The target was the chemotaxis protein CheW from Xanthomonas perforans, possibly just one domain of it. Its site took in the strand running from an arginine and a glutamate through two isoleucines, a nearby loop arginine, a largely hydrophobic strand toward the C-terminus and a stretch near the N-terminus.

Target sequence: LDVMPGDADVAAQYLTFQLDGETFATSILGIREIIQYRAPTPVPSMPDCVRGVINLRGAVVPVVDLQSRLGRADSTIGKRSCIVIVASEQAQGTQVIGVLVDAVNAVIEQAEQDIEAA

Starting nanobody (VHH), numbered sequentially along the chain: QVQLVESGGGLVQAGGTLKLSCAASGSTFGINLMAWYRQAPGKQRELVASIWSSGIPVYADSVKGRFTISKDNAENTLYLRMNSLKPEDTAVYYCKANVFDYGTYTDYWGQGTQVTVSS

All structures here were modeled, so every effect on binding is a prediction, not a measurement.

At the start, the binder's CDR2 lay along target I31 to Q36, while its CDR3 reached target R32, E33 and R57. Binder R45 paired backbone to backbone with target D9 and A11, as did binder Y59 and D61 with target V107. Each mutant was built on, and compared with, the best design so far, called the working design.

## Mutant 1: positions 59 and 105

Changing Y to F at position 59 (CDR2) and Y to L at position 105 (CDR3) gave a large predicted loss. Binder Y59 had bonded to target V107 through its backbone, which phenylalanine could also do. Binder Y105 had rested against target R32 and E33 and hydrogen-bonded to E33, something leucine's side chain cannot do. No reliable pose emerged, and neither mutation could be singled out.

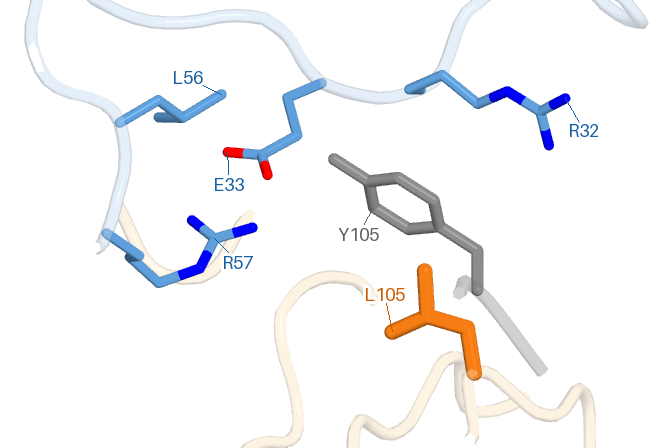
Y to L at position 105, overlaid on the earlier pose near target R32 and E33, with the old side chain gray, the new one orange and target residues blue. These views use one predicted model apiece and draw its polar contacts as dashes; some don't hold up in repeat predictions, and the text doesn't count them.

## Mutant 2: positions 100 and 105

With F to L at position 100 and Y to L at position 105, both in CDR3, the nanobody was expected to be a much weaker binder. Binder F100 had lain against target R57, and Y105 against target R32 and E33. The model could not place this mutant with confidence. Leucine at 105 was common to both mutants so far and may suit this charged patch poorly, but it was never tested alone.

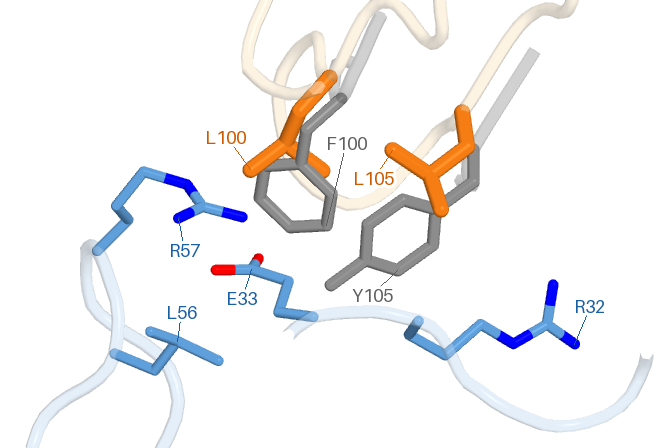
F to L at position 100 and Y to L at position 105, overlaid on the earlier pose near target R32, E33 and R57.

## Mutant 3: positions 32 and 56

N to K at position 32 (CDR1) plus I to D at position 56 (CDR2) was predicted to destabilize the complex severely. Binder N32 had touched target E33, and binder I56 had covered target I34, I35 and Q36. A charge beside those isoleucines was plausibly costly, though with two mutations and no dependable pose, that was only an inference.

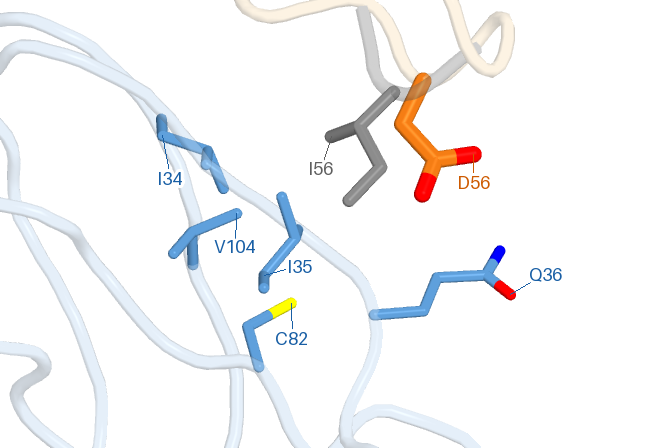
I to D at position 56, overlaid on the earlier pose beside target I34, I35 and Q36.

## Mutant 4: position 52

Changing W to Y at position 52 (CDR2) was expected to enhance affinity. Tyrosine covered the same target stretch as tryptophan, I31 to I34. Nearby, binder S53 gained a backbone hydrogen bond with target E33, although binder F100 left target R57. The smaller ring may have let CDR2 settle better against the strand. This became the working design.

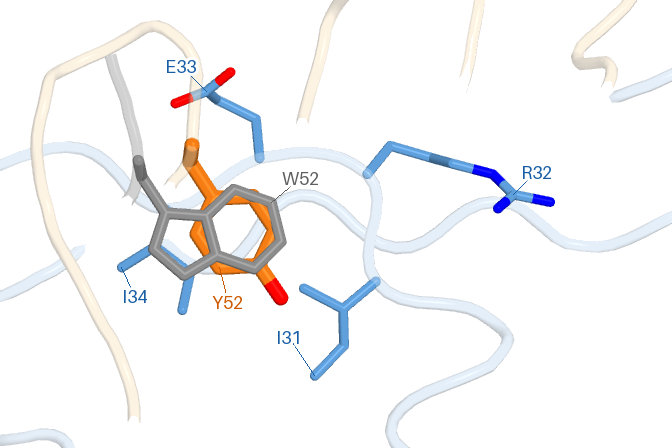
W to Y at position 52, against target I31, R32, E33 and I34.

## Mutant 5: positions 52 and 53

The CDR2 pair Y to F at position 52 and S to G at position 53 brought a predicted loss. Phenylalanine kept the ring's contacts with target I31 to I34. Glycine, however, lost serine's hydrogen bonds to target E33 and R57, and binder S54 lost its backbone bond with E33. That pointed toward position 53, without clearing the missing tyrosine hydroxyl.

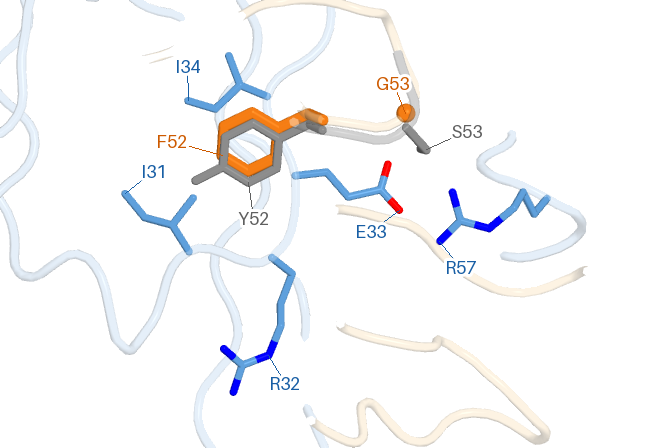
Y to F at position 52 and S to G at position 53, near target I31 to I34 and R57.

## Mutant 6: positions 52 and 54

Combining Y to W at position 52 with S to T at position 54 was far inferior by the score. Binder S54 had hydrogen-bonded to target E33 and the I34 backbone while touching I35. The mutant had no trustworthy pose. Tryptophan had been compatible with one in the starting design, so threonine's extra methyl may have added crowding against the strand.

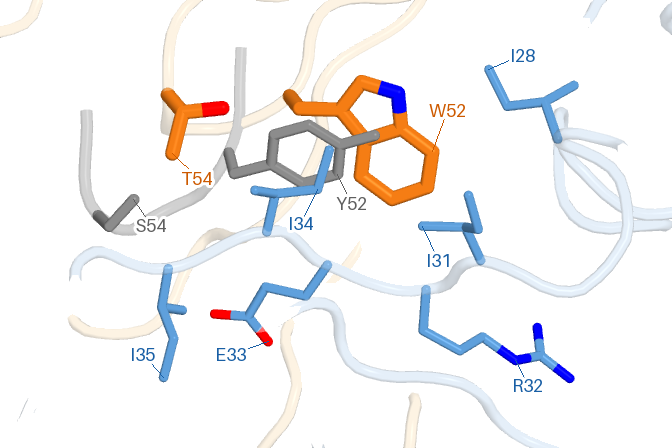
Y to W at position 52 and S to T at position 54, near target I28 and I31 to I35.

## Mutant 7: positions 53 and 102

S to D at position 53 (CDR2) with Y to R at position 102 (CDR3) was predicted to stabilize the complex. Aspartate kept the backbone bond with target E33 and traded serine's side-chain hydrogen bonds for a salt bridge to target R57. Position 102 had no lasting target contact before or after. The charge pair was the likelier explanation, though it was not isolated. Both mutations entered the working design.

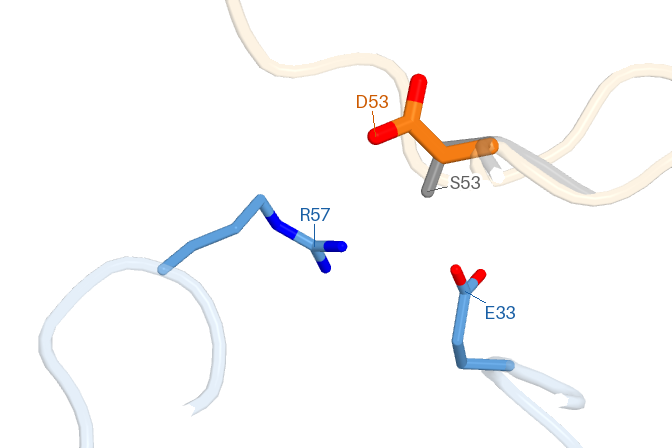
S to D at position 53, beside target E33 and R57.

## Mutant 8: positions 33 and 59

A large predicted loss followed L to I at position 33 (CDR1) and Y to W at position 59. Binder residue 33 still touched target R32, and residue 59 still paired with the target V107 backbone. Binder G103 and Y105 lost hold of target T94, but the contacts did little to explain so big a drop.

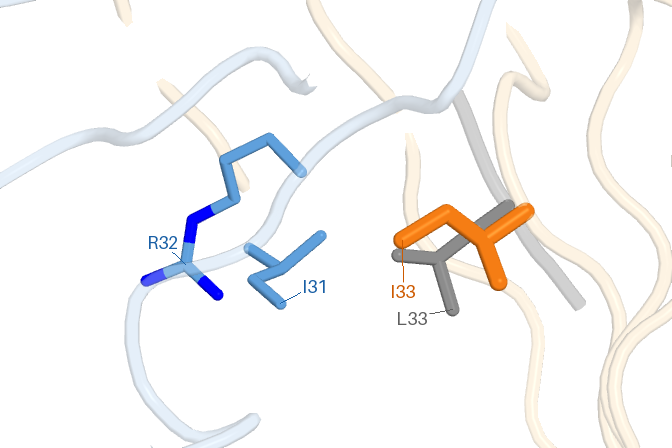
L to I at position 33, next to target I31 and R32.

## Mutant 9: positions 53 and 54

D to H at position 53 and S to V at position 54 were together expected to reduce affinity sharply. The binder adopted a different pose. Histidine made no stable contact, forfeiting the salt bridge to target R57, while valine merely touched target I34 where serine had hydrogen-bonded to its backbone. These small polar residues had probably helped hold CDR2 in register.

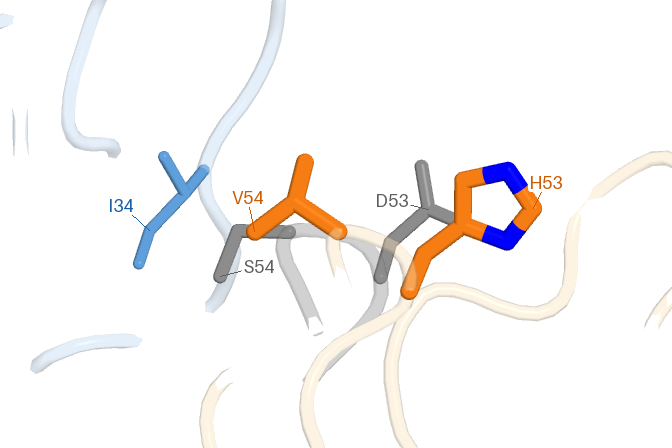
D to H at position 53 and S to V at position 54 near target I34, with the old binder overlaid on the new pose.

## Mutant 10: positions 53 and 105

Making D to S at position 53 and Y to H at position 105 left predicted affinity essentially unchanged. Serine again hydrogen-bonded to target E33 and R57 in place of the salt bridge. Histidine gave up tyrosine's contacts with target A87 and T94, but stayed against target R32 and hydrogen-bonded to it. Either both mutations were tolerated or their effects canceled. Neither was kept.

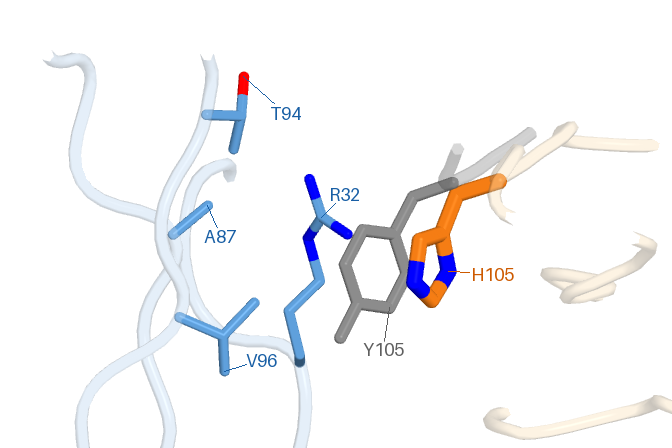
Y to H at position 105, near target R32, A87, T94 and V96.

## Mutant 11: positions 30 and 98

The mutant carrying G to S at position 30 (CDR1) and N to T at position 98 (CDR3) was expected to be a far weaker binder. Position 30 stayed clear of the target, and threonine lost asparagine's faint contact with target R32. Binder N32 and L33 also lost their contacts with that arginine. Glycine permits backbone shapes that serine disfavors, so CDR1 may have shifted, but the cause remained uncertain.

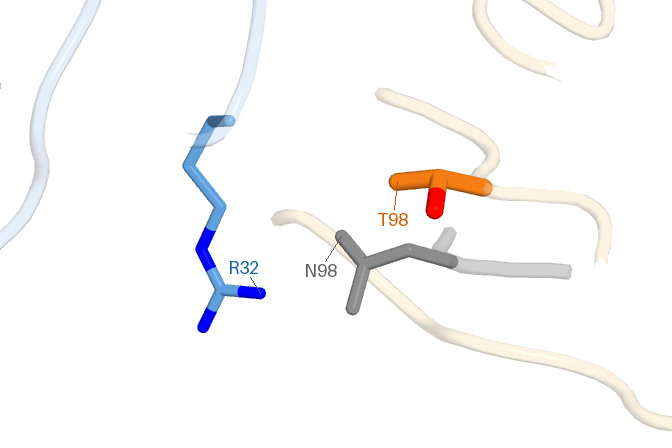
N to T at position 98, near target R32.

## Mutant 12: positions 57 and 98

P to I at position 57 (CDR2) and N to M at position 98 produced a predicted gain. Binder residue 57 made no sustained target contact in either form. Methionine lay against target R32, which asparagine had only grazed, and its long, flexible side chain plausibly suited the arginine's hydrocarbon stem. Binder L33 and Y52 left R32, while binder F100 returned to target R57. Removing proline could also have helped, and both mutations joined the working design.

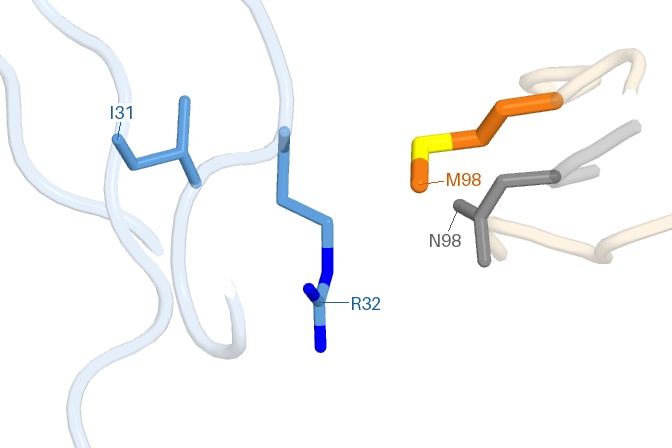
N to M at position 98, beside target I31 and R32.

## Mutant 13: position 52

On its own, Y to G at position 52 was predicted to destabilize the complex greatly. Tyrosine had covered target E33 and I34, and glycine left nothing in its place. Binder S54 also came off target I35, and binder V58 off target L15. The ring therefore seemed to support its CDR2 neighbors as well as supplying contact itself.

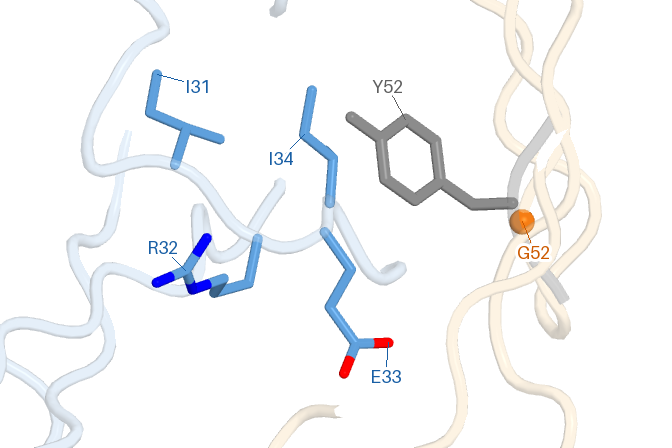
Y to G at position 52, facing target I31 to I34.

## Mutant 14: positions 56 and 100

I to T at position 56 with F to Q at position 100 was inferior by the score. Threonine touched target I34 and hydrogen-bonded to its backbone, but lacked isoleucine's reach to I35 and Q36. Glutamine lost phenylalanine's contact with target R57. The new hydrogen bond apparently could not repay the nonpolar contact lost across the pair.

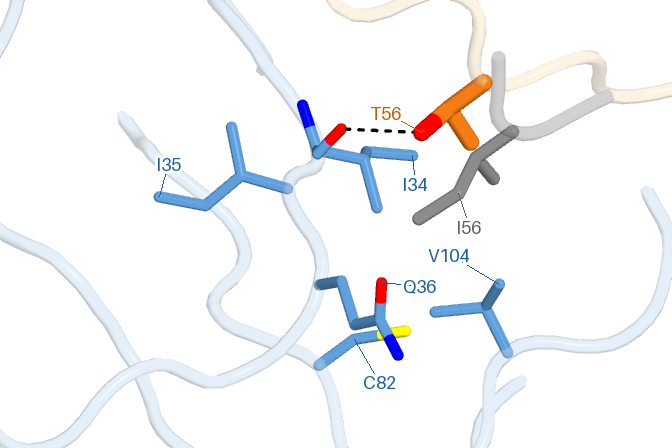
I to T at position 56, beside target I34, I35 and Q36.

## Mutant 15: positions 58 and 105

Predicted affinity held about level with V to I at position 58 (CDR2) and Y to R at position 105. Isoleucine extended valine's contacts with target L15 and A106 to I34, V104 and V107. Arginine lost tyrosine's hydrogen bond to target E33 and formed a salt bridge with target D7, but sat against the like-charged target R32. Gains and costs may have offset each other, and the working design stayed as it was.

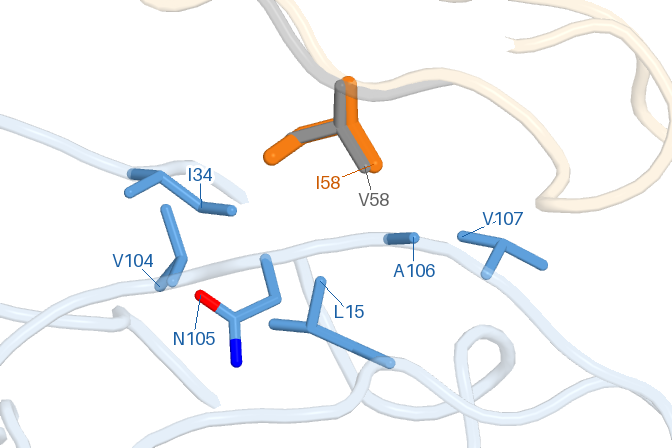
V to I at position 58, among target L15, I34, V104, A106 and V107.

## Mutant 16: positions 32 and 58

N to D at position 32 alongside V to I at position 58 was expected to reduce affinity substantially. Isoleucine made the same contacts as in the previous mutant, which cast suspicion on aspartate. Binder D32 lost asparagine's hydrogen bond to the target R32 backbone and sat near the negative target E33. It formed a salt bridge with target R57, but binder D53 lost its own, suggesting that the acids competed.

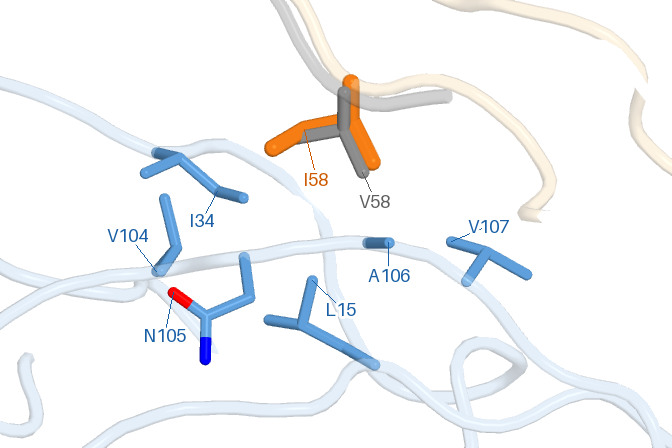
V to I at position 58, near target L15, I34 and V104 to V107.

## Mutant 17: position 58

The single mutation V to D at position 58 gave a large predicted loss. Valine had sat against target L15 and A106, and the mutant yielded no credible pose. Burying a carboxylate in this hydrophobic patch would probably strip away its water with no charged partner to compensate.

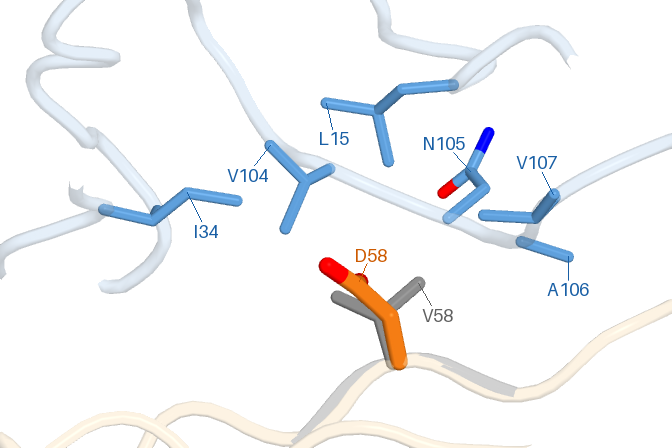
V to D at position 58, overlaid on the earlier pose near target L15, I34 and V104 to V107.

## The final design

Mutant 12 was the best overall and was expected to be a much stronger binder than the start, with a confidently modeled interface. It carried W to Y at position 52, S to D at position 53, P to I at position 57, N to M at position 98 and Y to R at position 102.

Final sequence: QVQLVESGGGLVQAGGTLKLSCAASGSTFGINLMAWYRQAPGKQRELVASIYDSGIIVYADSVKGRFTISKDNAENTLYLRMNSLKPEDTAVYYCKAMVFDRGTYTDYWGQGTQVTVSS

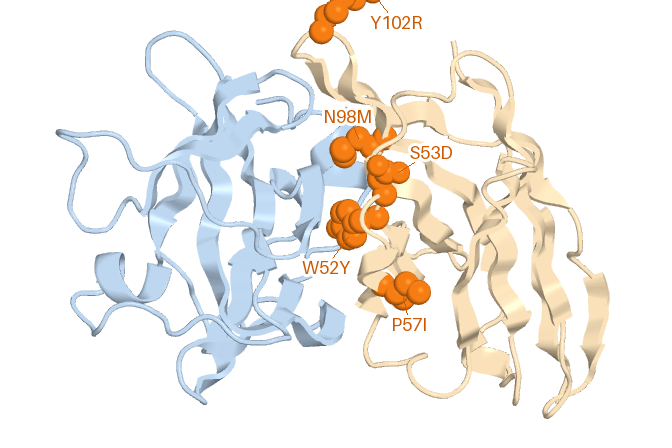
The whole final complex, with the target pale blue, the binder pale orange and side chains that differ from the start as orange spheres.

## What CheW wanted from a binder

The predictions favored a CDR2 fitted closely to the target strand around E33 and I34. That meant a ring at binder position 52, with tyrosine ahead of tryptophan, a small polar residue at 53, preferably aspartate facing target R57, and serine at 54. They also favored isoleucine at 56 over target I34 to Q36, and valine, or possibly isoleucine, at 58 against target L15 and A106. Backbone pairing through binder R45, Y59 and D61 remained part of the final interface.

Around target R32, E33 and R57, the favored binder had neutral N32, M98, F100 and a side chain capable of hydrogen bonding at 105, where histidine and arginine each appeared in a mutant that matched the working design.

The clearest things to avoid, by these predictions, were glycine at 52 and aspartate at 58, each tested alone. Paired mutations gave less certain warnings against a charge at 32, a polar residue at 56, a branched one at 54 and leucine at 105.